# Mutating an antibody Fv against transcription elongation factor GreAB

The target is transcription elongation factor GreAB from Ectothiorhodospiraceae: MTLESFAPLSRFDVARLESVLSRYAEGSARASHLLELANRIHTGDHADPVVMPRDVVTMNSTVILTNVAAGRQFRCTLVFPHAADSSTGAVSVLAPLGAALLGTRVGNTFEVAIPSGSCKYRVDELVFQPEAVRRYDL

The starting Fv, numbered sequentially along each chain, is: VH: QVQLKESGPGLVAPSQSLSITCTVSGLSRKRYIMNWVRQPPGKGLEWLGMIGSKGKKHYNSTLKSRLSISKDNSKSQIFLKMNSLQTIDDARYYCVRGHNYRGGFAYWGQGTLVTVSA VL: QAVVTQESALTTSPGETVTLTCRSSTGAITTSDYVNWVQEKPDHLFTGLIGATNIRVPGVPARFSGSLIGDKAALTITGAQTEDEAIYFCALIFVSYRVFGGGTKLTVL

A model of the two together, with the target as the first chain:
């Protein structure tokens, strides 16, 4: 999958993410997953929240993922950094998994860099998307 | 085969403004990050700033007040403007693009020499 | 702000393997970083060699490879050739800026 085939990001999410990245990137932020996220935000398509596709992972979406190598499913919610909580499955968009998850579609696989190499995940289900229930404020 | 060509004024009077145009041809990409880089005579490379295909800009913090980067996607052109030139701004100026959307330094123009006459 | 340090000069011979290094003042360079390598030849001919730390730009000879060695990024030329005599810059990629090293002059005798 190429960048040009990525789903659009919500314009509301992009605005908030630019603010978050600006603060986090201040000074010395250079992690590759943040570079990839910033590049997608600055070069990818944006869409109005009202017309966001229903199968796209947006901020505050809850998904069911499979770790492909382990074959295990798990649930996580993609959140802004202040709401991150590993005990509830709330994954920060600034973390490697969160940065890679944003803008994926149901059925997609994606890779996440980890210290020992990479992990491959599949988006099995989008159980909650704010835009699908007209929560354009989330 | 991306081709990049810088076009600039050559000689600039002190305190005047510099305008350089980068024209992109060959392999076309809708999504890109373009960098501006300069090399003063006998010295290393200095990153000046960058612009993404959606218009997001970042500038070298020490030069930010004097720099402006813009684009015209319909003409495949990227522009650098710099105000208040002095002799310390003598350099060869380059536009530089990554191989893909990641915004690295894969493809370089030939550069354009800018001299600020005393 | 980061300072990126490279050897000022290295000498090698045709057929030898030589390694250039790139160090950051802000800490170790890791798999979480993106490093670029660029070659400057006379007169002012710049060519990108390596992006994303270890990915060769299409068309770059296979003798050029990028890697991490300890806490540094490295460019290795396996079987150096006389045409490899050049200045080599590394660059660290930050979200909002880029930083070049001072460059390494490689002499091939």
């Amino acid at each position: 999958m190429t960048l040009e085939s990525f789903a659009p990001l919500s314009r509301f999410d992009v605005a908030r993410l630019e603010s978050v990245l600006s603060r986090y990137a201040e000074g010395s932020a250079r992690a590759s997953h943040l570079l990839e996220l910033a590049n997608r935000i600055h070069t990818g398509d944006h869409a109005d929240p009202v017309v966001m596709p229903r199968d796209v992972v947006t901020m505050n979406s809850t998904v069911i993922l499979t770790n492909v190598a382990a074959g295990r499913q798990f649930r996580c919610t993609l959140v802004f950094p202040h709401a991150a909580d590993s005990s509830t499955g709330a994954v920060s968009v600034l973390a490697p998994l969160g940065a890679a998850l944003l803008g994926t579609r149901v059925g997609n696989t994606f890779e996440v860099a980890i210290p020992s190499g990479s992990c491959k995940y599949r988006v099995d289900e989008l159980v909650f998307q704010p835009e699908a229930v007209r929560r354009y404020d989330l | 085969q991306v081709q990049l060509k810088e076009s600039g004024p050559g000689l600039v009077a002190p305190s005047q403004s510099l305008s350089i145009t980068c024209t992109v041809s060959g392999l076309s990409r809708k999504r890109y990050i373009m960098n501006w880089v300069r090399q003063p005579p006998g010295k290393g490379l200095e990153w000046l700033g960058m612009i993404g295909s959606k218009g997001k800009k970042h500038y070298n913090s020490t030069l930010k007040s004097r720099l402006s980067i813009s684009k015209d996607n319909s003409k495949s052109q990227i522009f650098l403007k710099m105000n208040s030139l002095q002799t310390i701004d003598d350099a060869r100026y380059y536009c530089v693009r990554g191989h893909n959307y990641r915004g690295g330094f894969a493809y370089w123009g030939q550069g354009t020499l800018v001299t600020v006459s005393a | 702000q980061a300072v990126v340090t490279q050897e000022s000069a290295l000498t090698t011979s045709p057929g030898e393997t030589v390694t250039l290094t790139c160090r950051s003042s802000t800490g170790a360079i890791t798999t979480s970083d993106y490093v670029n390598w660029v070659q400057e030849k006379p007169d002012h001919l710049f060519t990108g060699l390596i992006g994303a730390t270890n990915i060769r730009v299409p068309g770059v000879p296979a003798r050029f490879s990028g890697s991490l060695i300890g806490d540094k990024a490295a460019l290795t030329i396996t079987g150096a050739q006389t045409e490899d005599e050049a200045i080599y810059f590394c660059a660290l990629i930050f979200v909002s800026y880029r930083v070049f090293g001072g460059g390494t002059k490689l002499t091939v005798l």

All structures and binding effects described here are computed, not measured.

## 1. Heavy-chain H58->Y

Relative to the starting sequence, H58->Y greatly strengthens the predicted association. In CDR-H2, histidine only grazes target H42, whereas tyrosine packs against it, plausibly because its larger ring reaches farther. Elsewhere, contacts with target L21 and H46 appear and some polar bonds disappear. This variant becomes the parent sequence.

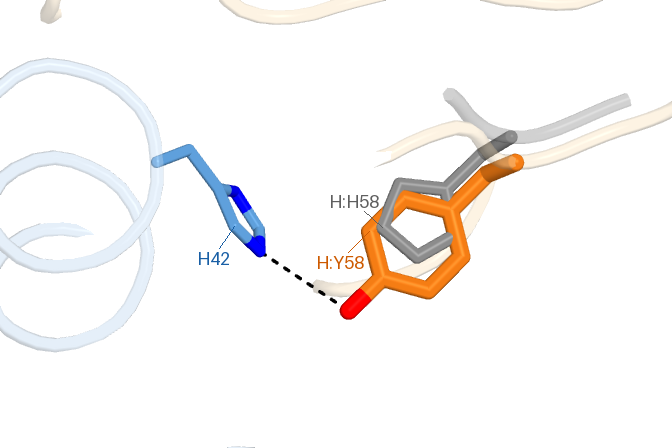
Heavy-chain H58->Y beside target H42, with the old side chain gray, the new one orange and the target blue. In every panel, a dashed line is a polar contact in that particular model; the text goes by what most predictions agree on, which may be fewer bonds.

## 2. Heavy-chain R31->K/G98->S

R31->K/G98->S, when placed in the parent sequence, shifts predicted binding favorably. CDR-H1 position 31 trades a salt bridge with target D45 for packing against target T43. CDR-H3 position 98 has no stable target contact either way, though serine might stiffen the loop. Neither mutation can be credited alone, and both carry forward.

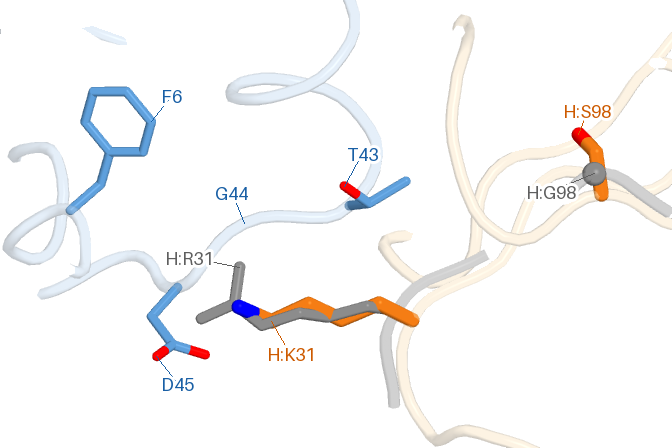
Heavy-chain R31->K/G98->S with target F6, T43, G44 and D45.

## 3. Light-chain L92->W/F94->Q

As a result of L92->W/F94->Q, much predicted affinity is lost. Both original CDR-L3 residues lie against target R30, and F94 also meets target S28. Tryptophan makes no lasting contact, glutamine only skims the surface, and light-chain S24 loses its hydrogen bond to R30. The pair probably disrupts the enclosure around this arginine, and is dropped.

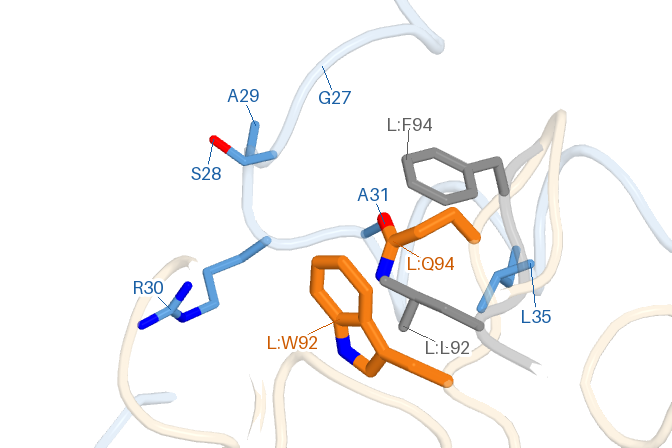
Light-chain L92->W/F94->Q with target G27 through A31 and L35.

## 4. Light-chain S32->R

The S32->R variant is predicted to engage the target far less strongly than the parent sequence. Both residues make the same backbone hydrogen bond from CDR-L1 to target S32, so the contacts do not explain the loss. Arginine's bulk or charge may be unwelcome here. Serine stays.

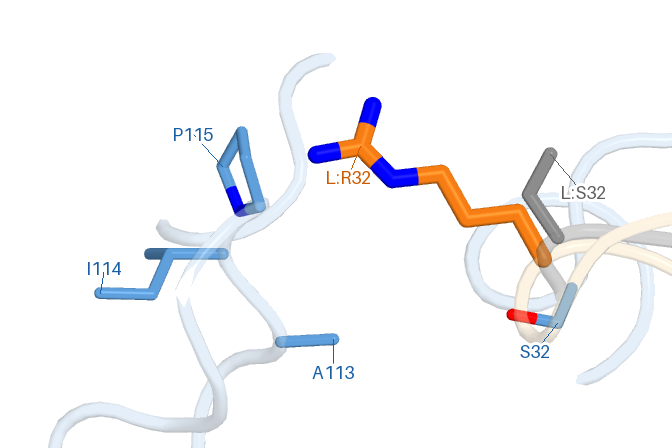
Light-chain S32->R with target S32, A113, I114 and P115.

## 5. Heavy-chain Y32->T/Y58->F

In the predictions, Y32->T/Y58->F hurts binding. Phenylalanine still rests against target H42 but lacks the hydroxyl that hydrogen-bonds to it in the parent sequence. In CDR-H1, threonine gives up a faint contact with target T43. Either mutation could be responsible, and neither is kept.

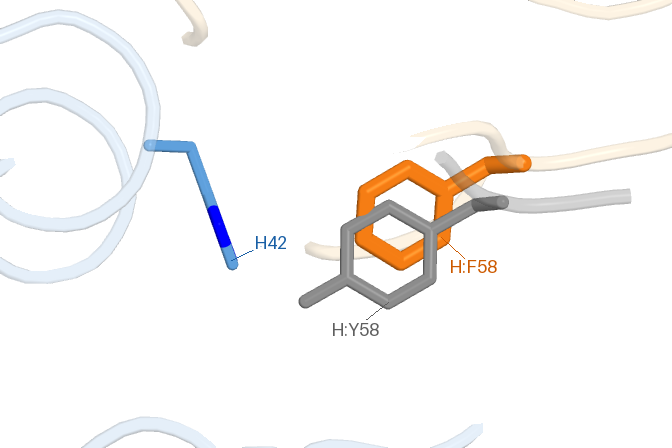
Heavy-chain Y58->F beside target H42.

## 6. Heavy-chain S53->A

Relative to the parent sequence, S53->A weakens the modelled association. This CDR-H2 serine brushes target H42 and T43, while alanine brushes only H42. Such marginal contacts explain little, although the hydroxyl may help shape the loop. Serine is retained.

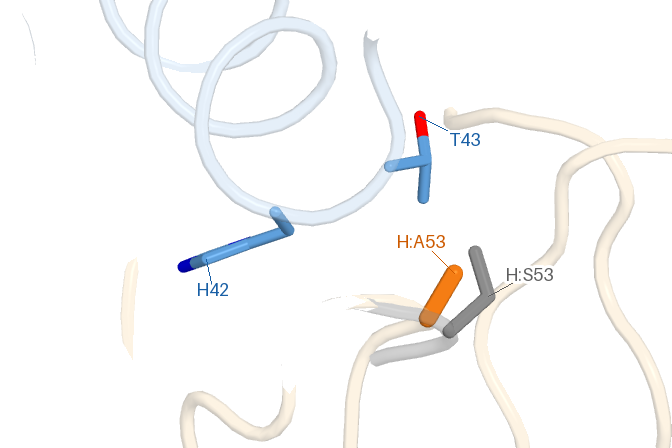
Heavy-chain S53->A with target H42 and T43.

## 7. Light-chain F94->G

F94->G, when placed in the parent sequence, shifts predicted binding very unfavorably. The variant cannot be positioned reliably on the target, so its contacts are unknown. Glycine removes the ring that covers target S28 and R30 and probably loosens CDR-L3. The mutation is discarded.

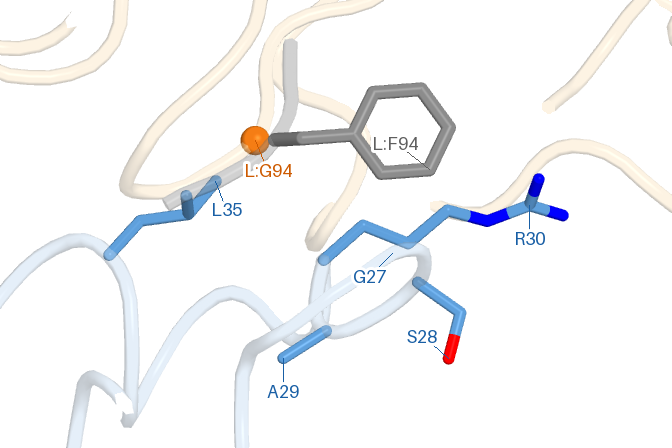
Light-chain F94->G, overlaid on the parent sequence's pose, with target G27 through R30 and L35.

## 8. Heavy-chain R102->K

As a result of R102->K, computed affinity falls sharply. The CDR-H3 arginine packs against target E36 and forms a salt bridge with it, while lysine hardly reaches it. Positive charge alone appears insufficient: arginine's length and broad guanidinium group likely suit this carboxylate. Arginine stays.

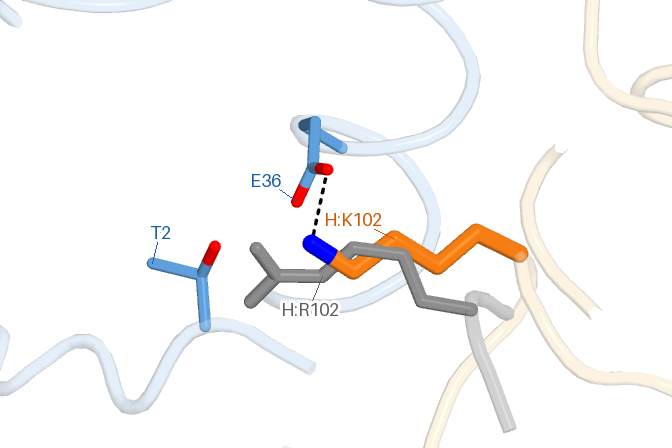
Heavy-chain R102->K with target T2 and E36.

## 9. Heavy-chain N100->T

The N100->T variant is expected to engage the target less strongly than the parent sequence. Both residues make only glancing contact with target N39, leaving the loss unexplained. Threonine's branching near the backbone may fit CDR-H3 poorly. Asparagine remains.

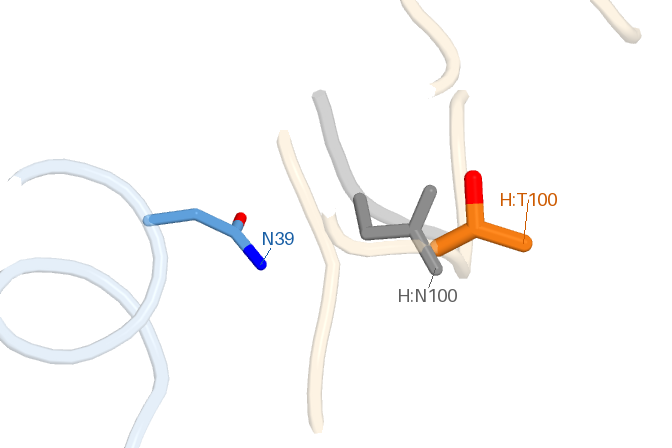
Heavy-chain N100->T beside target N39.

## 10. Heavy-chain K56->F

In the predictions, K56->F helps binding greatly. Lysine at this CDR-H2 position contacts only target H42. Phenylalanine packs against target V14, E18, I41 and H42 and adds a backbone hydrogen bond to H42. Its ring probably buries a nonpolar patch around V14 and I41 that lysine leaves unused.

Heavy-chain M50 now meets target H42 too, and heavy-chain K31 gains a salt bridge with target D45, although heavy-chain Y58 loses its hydrogen bond to H42. This variant becomes the parent sequence.

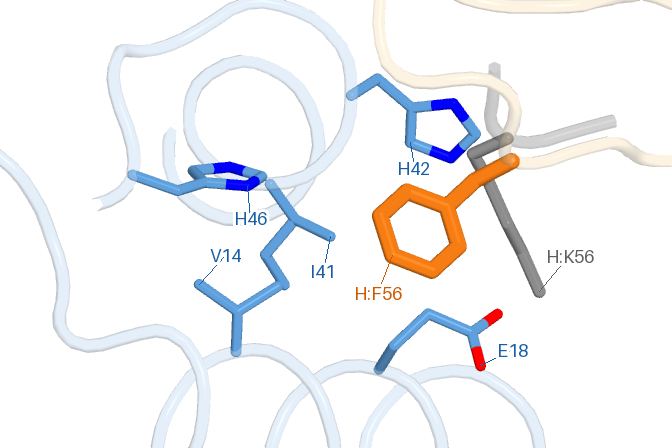
Heavy-chain K56->F with target V14, E18, I41, H42 and H46.

## 11. Light-chain L92->S

Relative to the parent sequence, L92->S weakens the predicted association. Leucine packs against target R30, which the shorter serine scarcely touches. Since tryptophan also loses this contact in variant 3, a medium-sized nonpolar side chain seems to fit best. Leucine is kept.

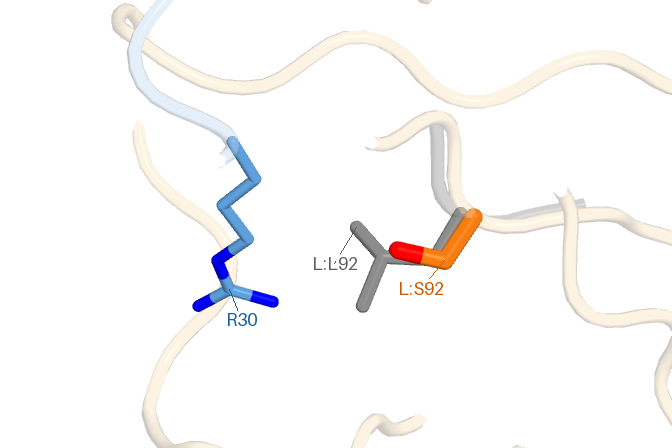
Light-chain L92->S beside target R30.

## 12. Light-chain V95->I

V95->I, when placed in the parent sequence, shifts computed binding unfavorably. This CDR-L3 valine sits among target L21, A25, A29, L34 and L35. Isoleucine preserves the backbone hydrogen bond to A29 and most of the packing, but loses L21. The hydrophobic pocket may be too snug for an extra carbon. Valine stays.

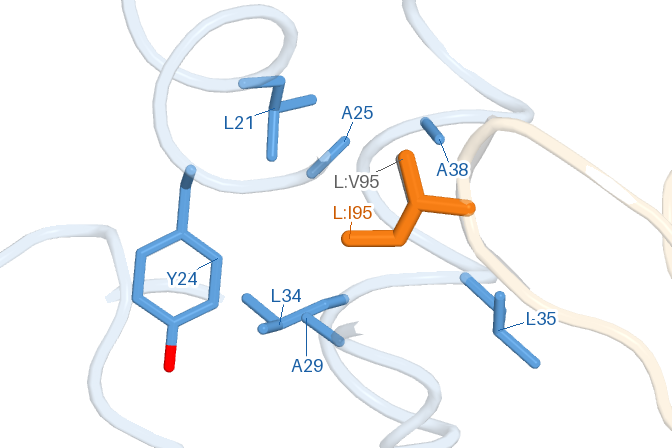
Light-chain V95->I with target L21, A25, A29, L34 and L35.

## 13. Heavy-chain Y58->H

As a result of Y58->H, predicted affinity is essentially neither gained nor lost. Tyrosine now hydrogen-bonds to target S22 and packs against target H42, whereas histidine hydrogen-bonds to H42. Undoing variant 1 thus costs little, perhaps because heavy-chain F56 now covers H42. A mutation's value can depend on its neighbors. The parent sequence keeps tyrosine.

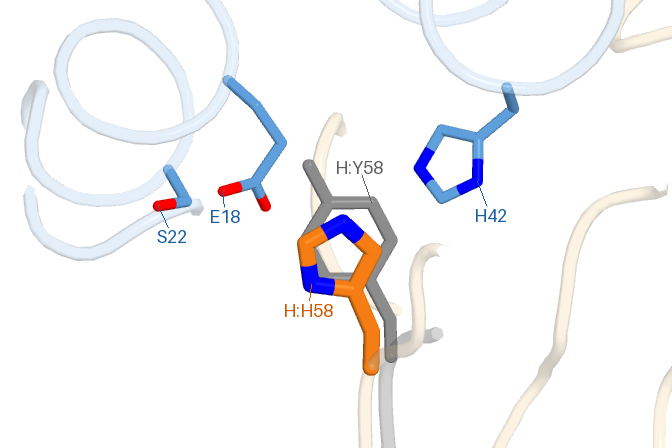
Heavy-chain Y58->H with target E18, S22 and H42.

## 14. Heavy-chain Y101->V

The Y101->V variant is predicted to engage the target about as strongly as the parent sequence. In CDR-H3, valine keeps the packing against target L35 and N39 and the backbone hydrogen bond to N39, while exchanging target A38 for E36. The aromatic ring therefore seems dispensable, but the parent sequence is unchanged.

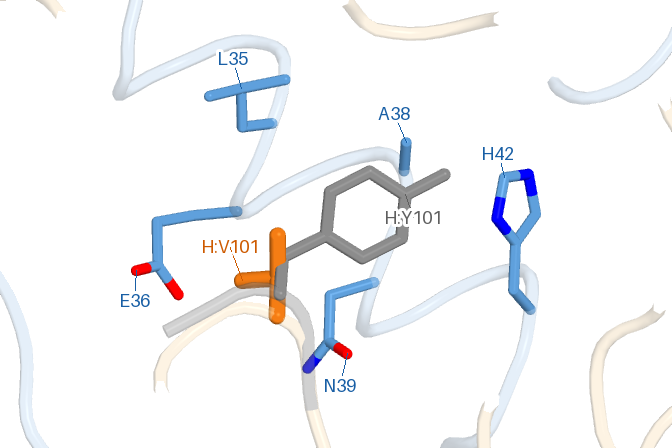
Heavy-chain Y101->V with target L35, E36, A38, N39 and H42.

## The final design and what the target favors

The best design carries heavy-chain R31->K/K56->F/H58->Y/G98->S. Its interface is modelled with confidence, and its predicted binding is far better than that of the starting Fv.

Its sequence is: VH: QVQLKESGPGLVAPSQSLSITCTVSGLSRKKYIMNWVRQPPGKGLEWLGMIGSKGFKYYNSTLKSRLSISKDNSKSQIFLKMNSLQTIDDARYYCVRSHNYRGGFAYWGQGTLVTVSA VL: QAVVTQESALTTSPGETVTLTCRSSTGAITTSDYVNWVQEKPDHLFTGLIGATNIRVPGVPARFSGSLIGDKAALTITGAQTEDEAIYFCALIFVSYRVFGGGTKLTVL

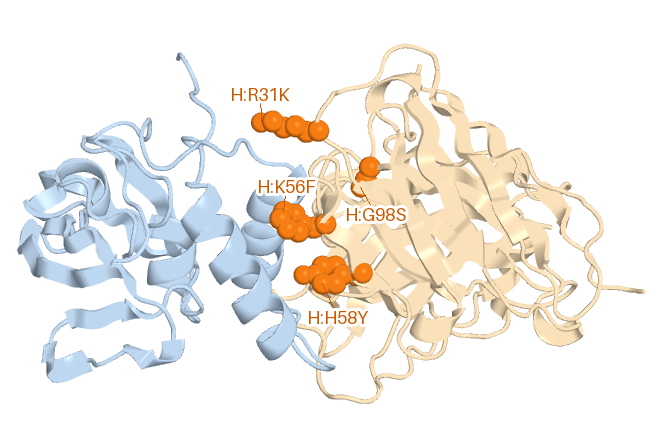
The final complex, with the target pale blue, the binder pale orange and the mutated side chains as orange spheres.

On the heavy chain, the predictions favor phenylalanine at 56 against target V14, I41 and H42, and arginine at 102 against target E36. Tyrosine at 58 helps initially, but histidine does about as well in the final background. K31 and S98 are favored as a pair, and position 101 accepts tyrosine or valine.

On the light chain, they favor surrounding target R30 with nonpolar L92 and F94, alongside the unmutated polar contacts from S24, T26 and acidic D33. A compact valine at 95 suits the pocket lined by target L21, L34 and L35.

The predictions argue against stripping the packing around target R30, placing arginine at light-chain 32, or assuming that modest changes are harmless: light-chain V95->I and heavy-chain S53->A, N100->T and especially R102->K all lower predicted binding.